# Designing a minibinder against a BrnT family toxin

The target is a BrnT family toxin from the Microgenomates group.

Target sequence: MEEIILPDILAFVWDEGNSTKSWVKHKVSTKEQEQAFFDKHKRAFKDSDHSQKEERFLLFGKTKKGRRLIIAFTIRNEKIRCISARPMNRKEVPIYEKAA

Starting binder sequence: GAERNRQVRYGINALVYRYLRKKGISKREALYYGNQTLRALVYDSESDDDNVPVDLEELKRSEAMKKLRKFMKKHGLDYEELIREIERIINQ

The two are predicted to dock like this:
């Protein structure tokens, strides 16, 4: 996966389509998702599997309480729109921890 | 609820930005301090529950707000005026 650098200025968009999805499916709150983007050790990558429609990205980040999340997101009008968020699985944790 | 609390946090970010810009602070610095305030509200707060409203006294104790206060003092700006504006957003 191609790694990218997110800008220092973070802004988010939440709507009916994304505001409850990750809570219902994985018990990940919107605040936890935002926290992962403010993680000093976060890593972001292009998600080439979905690049033909709308460019998608994956964030590997940790919440304040240490929850390791993988978040699919897009960027719309310079704002982050989270698509889904879940805990990292065993194979994904090293991707995050190698950058630390 | 959760949507209201998110909008309050984003409103505070925007307010810090606009306040500093109105006082002649550069766009880059105003964006920085606004976003650091958002970071404090999202990451540095004690609660990660979307349903807990912004706690102004907790925000004032944050490193982001301590740094903003110092920056404003250096530039002759009225930190307490900004705090009153933030309080108005929280209490709407």

All structures and binding outcomes here are computational predictions, not measurements.

## The two helices facing the target

Problem: How does R39->I, in the binder's helix 2, compare with the starting design?

Solution: It underperforms badly in silico. Arginine and isoleucine both rest against target F38, and the only other change separates binder R9 from the similarly charged target K31. The contacts do not explain the drop.

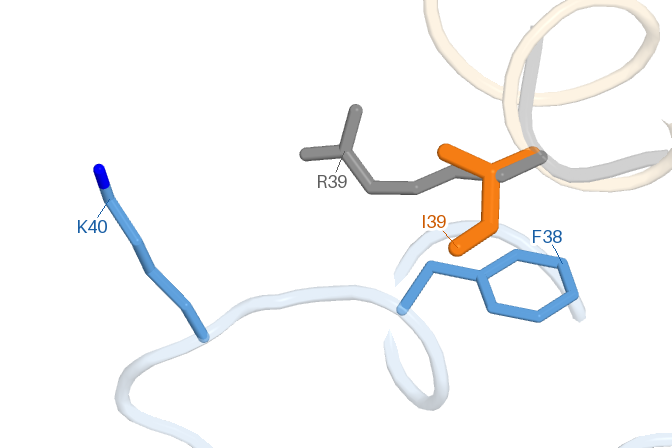
Binder R39->I near target F38 and K40, with the old side chain gray, the new one orange and target residues blue. Only one of the repeated predictions is pictured each time, with dashes for its possible hydrogen bonds; some don't hold up in repeat predictions, and the text doesn't count them.

Problem: What does R6->S do in the binder's helix 1?

Solution: It is predicted to be strongly deleterious. Serine still touches target W14 but loses arginine's hydrogen bond to target T30. Binder Y10 also leaves target W14 and E34 for target K79, so the long arginine may help hold this region in place.

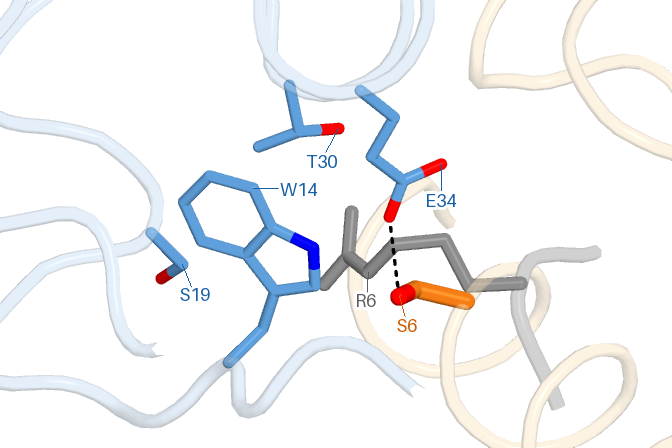
Binder R6->S beside target W14, T30 and E34.

Problem: How does the binder fare with L41->A and Y43->I together in helix 2?

Solution: The pair is expected to hurt greatly. Binder position 41 only grazes target K31 either way. Binder Y43 spans target Q35, F38 and K64, whereas isoleucine reaches only Q35. Losing the broad ring is a plausible cause, though this mutant does not isolate it.

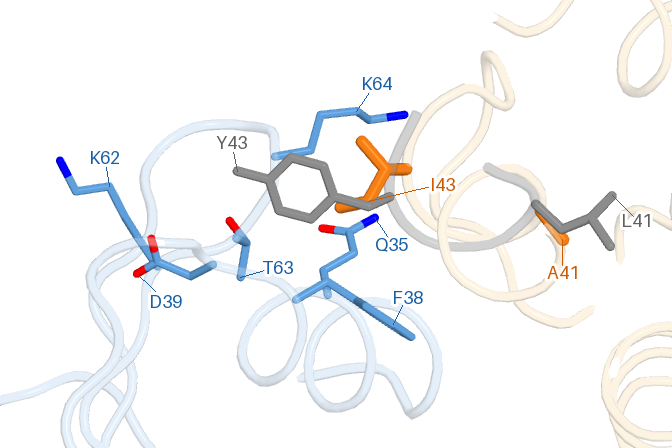
Binder Y43->I and L41->A near target Q35, F38 and K64.

Problem: What follows from Y10->T in the binder's helix 1?

Solution: The mutant underperforms in silico. Tyrosine lies against target W14 and E34 and hydrogen-bonds to both. Threonine merely brushes target A11 and F12, which suggests that its hydroxyl sits too close to the backbone to do the same work.

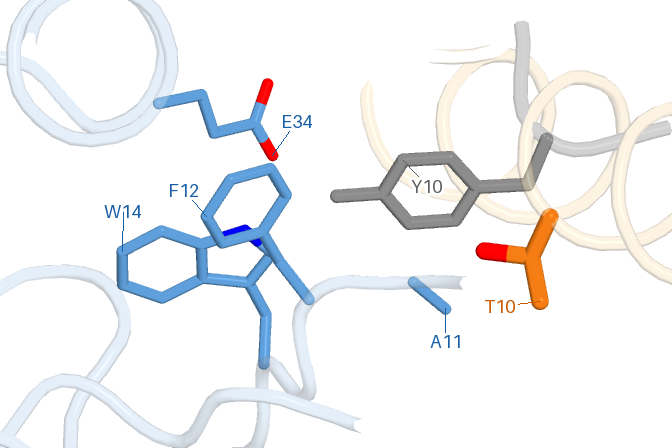
Binder Y10->T among target A11, F12, W14 and E34.

Problem: What if R39->I is combined with V42->E in the binder's helix 2?

Solution: The combination is predicted to be highly deleterious. Originally, binder R39 touches target F38, while binder V42 nestles among target E34, Q35 and F38. The mutant cannot be placed reliably on the target. A carboxylate beside target E34 could be unfavorable, but R39->I already fares poorly alone.

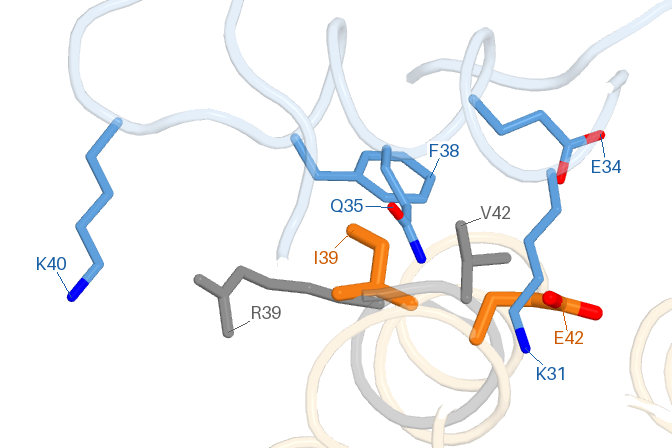
Binder V42->E and R39->I with target E34, Q35 and F38.

Problem: How does N35->G affect the binder, again in helix 2?

Solution: It is expected to hurt severely. Asparagine contacts target I9 and hydrogen-bonds to the backbone of target L10, while glycine hardly reaches either. Glycine's flexibility may also destabilize the helix.

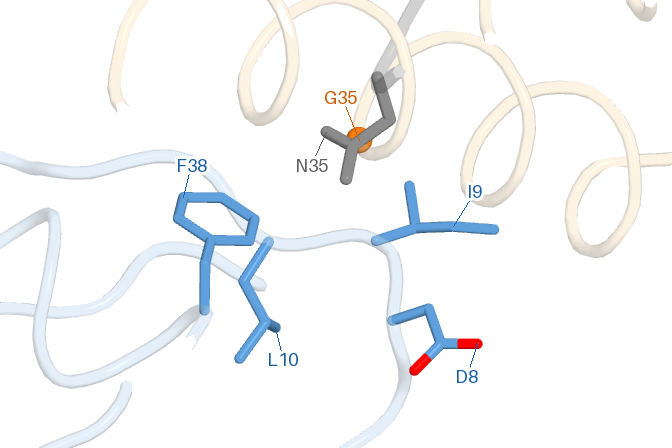
Binder N35->G opposite target I9, L10 and F38.

Problem: What comes of pairing binder Y10->L in helix 1 with E46->Q in the loop?

Solution: In silico, the pair underperforms by a wide margin. Leucine keeps contact with target W14 but cannot make tyrosine's hydrogen bonds to target W14 and E34. Binder position 46 only skims target K64 in both versions, making the lost tyrosine the likelier, though unproven, cause.

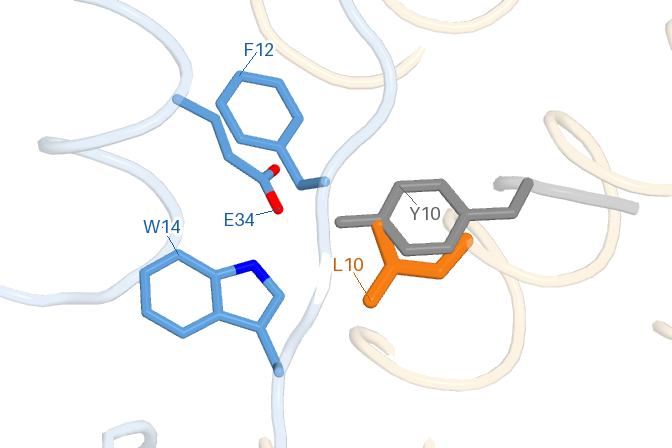
Binder Y10->L beside target F12, W14 and E34.

## The aromatic contacts and the neighboring loop

Problem: What happens when the binder carries only Y43->S in helix 2?

Solution: The substitution is predicted to be strongly deleterious. No dependable bound arrangement emerges, so the new contacts are unknown. Serine keeps a hydroxyl but lacks the ring that covers target Q35, F38 and K64, suggesting that this broad surface matters.

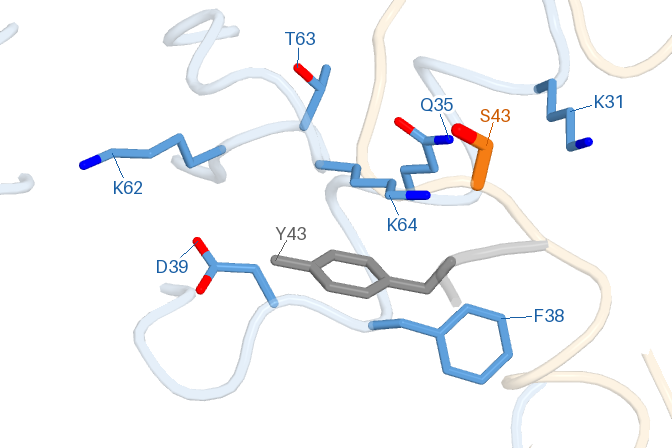
Binder Y43->S laid onto the earlier design's pose, near target Q35, F38 and K64.

Problem: How do binder L41->Y and Y43->D perform together in helix 2?

Solution: They underperform heavily in silico. Binder Y41 now leans on target K31, but binder D43 retains only target K64, giving up Q35 and F38. The binder shifts, gaining a salt bridge from its K27 to target D8 and losing one from its R9 to target E34. A nearby tyrosine apparently cannot stand in for the original.

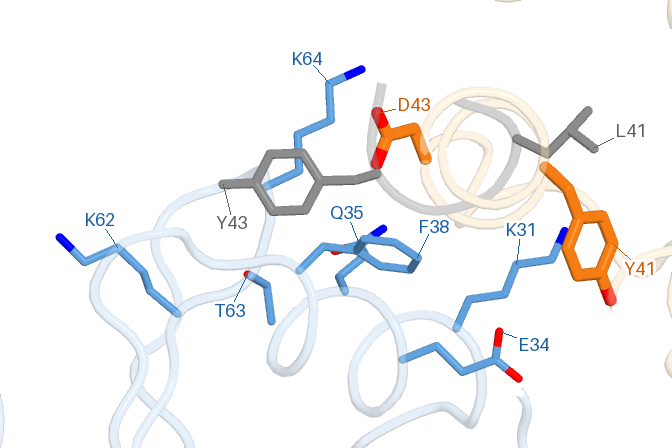
Binder Y43->D and L41->Y near target K31, Q35, F38 and K64.

Problem: What is the effect of binder Y10->W in helix 1 plus D49->T in the loop?

Solution: Together they are expected to hurt a great deal. Tryptophan keeps the packing against target W14 and the hydrogen bond to target E34, but loses the hydrogen bond to the former and the packing against the latter. Binder position 49 stays peripheral. The larger ring may fit less well, although the two effects cannot be separated.

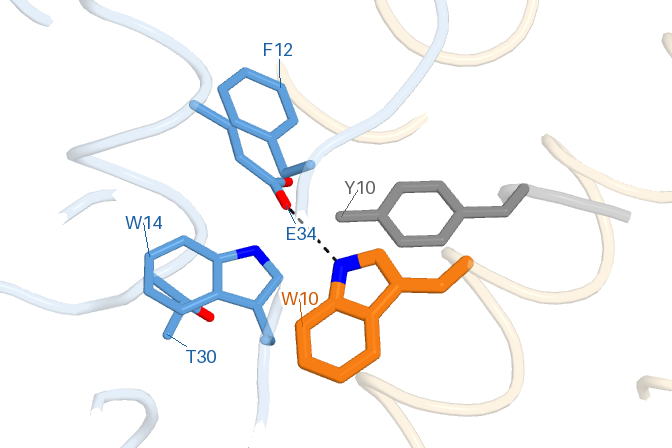
Binder Y10->W beside target W14, T30 and E34.

Problem: How does the binder respond to L38->Y in helix 2 and D48->E in the loop?

Solution: This pair is predicted to be severely deleterious. In the starting design, binder L38 meets target F38, and binder D48 touches target K65 near the acidic target E32. The mutant's placement is too uncertain to interpret, so crowding and charge repulsion remain only possibilities.

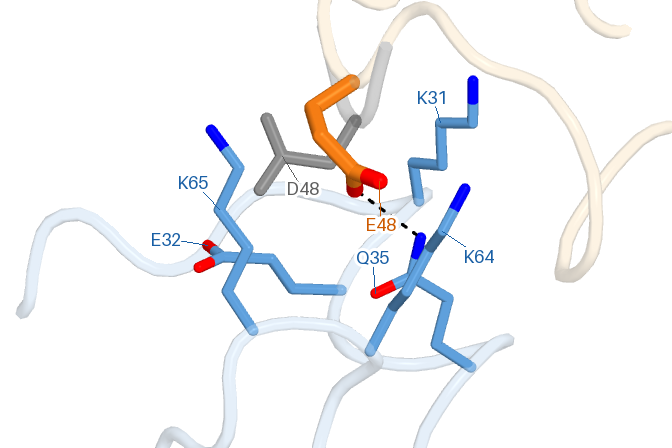
Binder D48->E with target E32, K64 and K65.

## Around target L10, K31 and F38

Problem: What do L31->R and V42->I do in the binder's helix 2?

Solution: This mutant outperforms the starting design in silico, and both substitutions carry forward in the best design so far. Binder L31 scarcely reaches target I9, whereas R31 lies against target L10. Binder I42 keeps valine's contacts, including a backbone hydrogen bond to target Q35, and adds target F12 and K31. Elsewhere, binder N13 gains a hydrogen bond to the target I9 backbone. Fuller packing may explain the gain, but neither substitution can be credited alone.

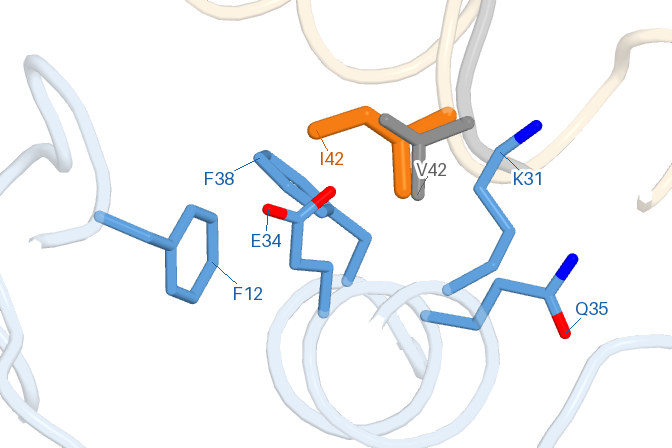
Binder V42->I among target F12, K31, E34, Q35 and F38.

Problem: On this background, how does Y43->K in the binder's helix 2 fare?

Solution: It greatly underperforms the best design so far in silico. Tyrosine covers target Q35, F38, T63 and K64, while lysine only grazes target K31 and Q35. The binder moves, and its I42 loses the hydrogen bond to target Q35. A flexible, charged chain seems a poor replacement for the ring.

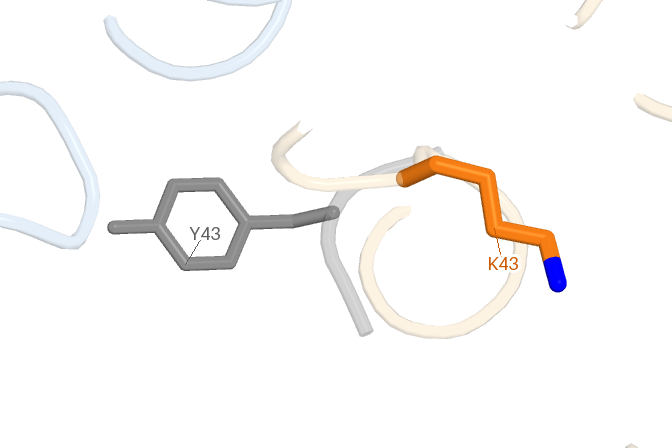
Binder Y43->K with the old binder laid onto the new pose and no target residue close enough to be drawn.

Problem: What does D50->H do in the binder's loop?

Solution: It is expected to hurt substantially. Histidine stays against target K31 but loses aspartate's hydrogen bond to target T30. A small, negative side chain probably suits this pairing of a hydroxyl and a lysine better.

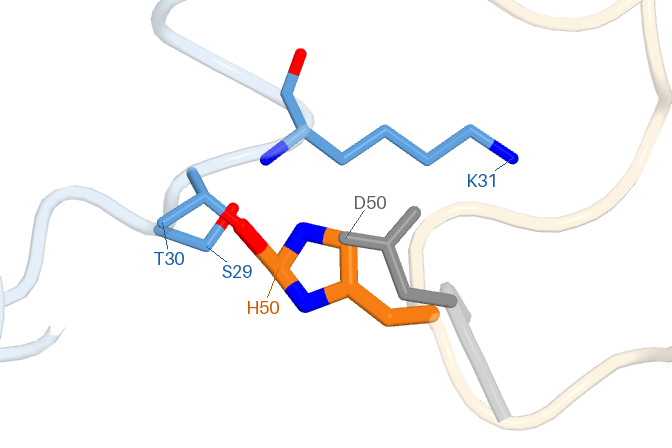
Binder D50->H beside target S29, T30 and K31.

Problem: How does R31->V in the binder's helix 2 compare?

Solution: Valine is predicted to be deleterious. It touches target D8 in place of target L10, and binder I42 loses contact with target K31. Since binder I42 is retained, arginine appears to contribute in its own right, perhaps through reach or charge.

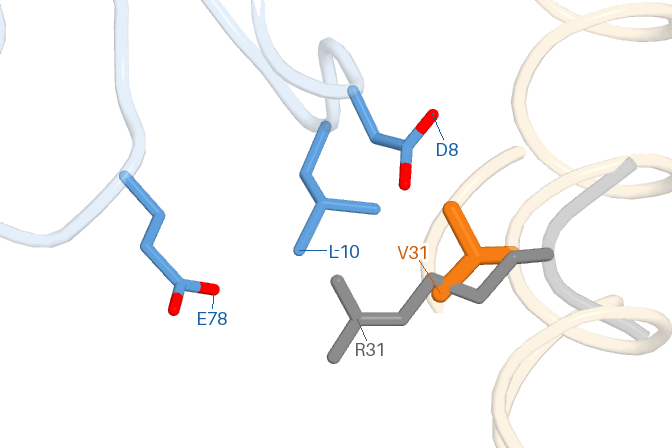
Binder R31->V near target D8, L10 and E78.

Problem: What results from binder L38->I in helix 2 with E46->R in the loop?

Solution: The mutant underperforms sharply in silico. Binder position 38 still meets target F38, and binder position 46 still only skims target K64. Contacts are gained and lost elsewhere, but none clearly accounts for the result.

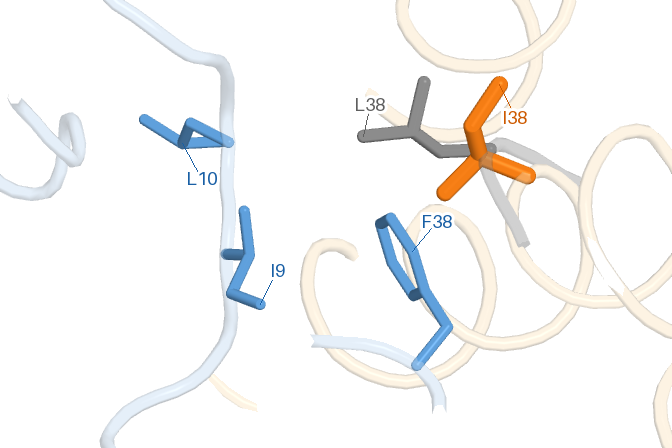
Binder L38->I near target I9, L10 and F38.

Problem: What if the binder's helix 2 takes N35->Y and I42->L?

Solution: These substitutions are expected to hurt. Tyrosine trades asparagine's hydrogen bond to the target I9 backbone for one to the target P7 backbone, and spreads over target D8, L10 and F38. Leucine loses isoleucine's packing against target F12 and Q35. Either substitution could be responsible, and the ring's added contacts do not yield a net gain.

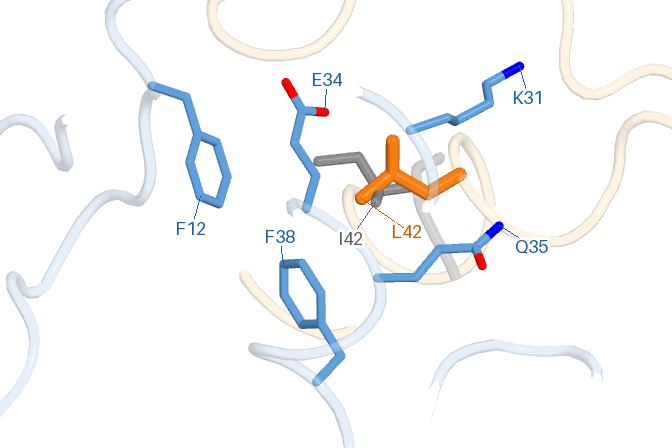
Binder I42->L among target F12, K31, E34, Q35 and F38.

Problem: How does N13->A in the binder's helix 1 perform?

Solution: It is predicted to be beneficial and is kept. Asparagine hydrogen-bonds to the backbone of target I9 and L10, whereas alanine simply rests against target L10. Binder Y17 now also reaches target L10, and binder R31 hydrogen-bonds to the target D8 backbone. The small, helix-favoring residue may let its neighbors settle closer, outweighing the lost bonds.

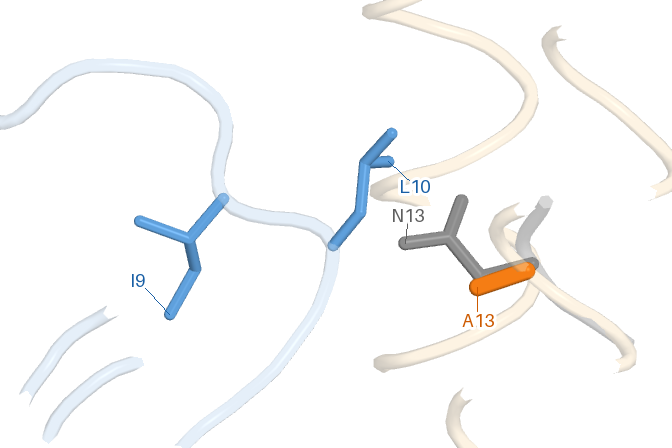
Binder N13->A beside target I9 and L10.

## The whole interface

The overall best design carries N13->A, L31->R and V42->I. It far outperforms the starting design in silico, and its interface is predicted with confidence.

Final binder sequence: GAERNRQVRYGIAALVYRYLRKKGISKREARYYGNQTLRALIYDSESDDDNVPVDLEELKRSEAMKKLRKFMKKHGLDYEELIREIERIINQ

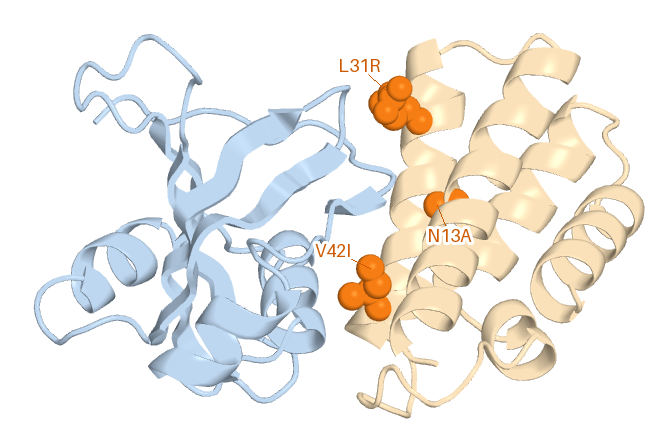
The final complex, with the target pale blue, the binder pale orange and the side chains that differ from the start as orange spheres.

The predictions favor a binder whose helix 2 packs closely around target Q35 and F38. That means a branched, nonpolar I42 and the broad ring of Y43, supported by L38 and R39. In helix 1, they favor binder Y10, which both packs and hydrogen-bonds around target F12, W14 and E34. They also prefer arginine to serine at binder position 6, although it is not among the final design's main contacts.

Along target D8 to L10, the favored binder residues are a small A13, a long, positive R31 that also forms a salt bridge with target E78, and a polar N35 that hydrogen-bonds to the target backbone. In the binder's loop, an acidic D50 suits target T30 and K31.

The predictions argue against removing the ring at binder position 43, shortening binder R6, Y10, R31, N35 or R39, and replacing binder D50 with histidine. Substitutions at binder positions 38, 41, 46, 48 and 49 appear only in underperforming pairs, so their individual effects remain uncertain.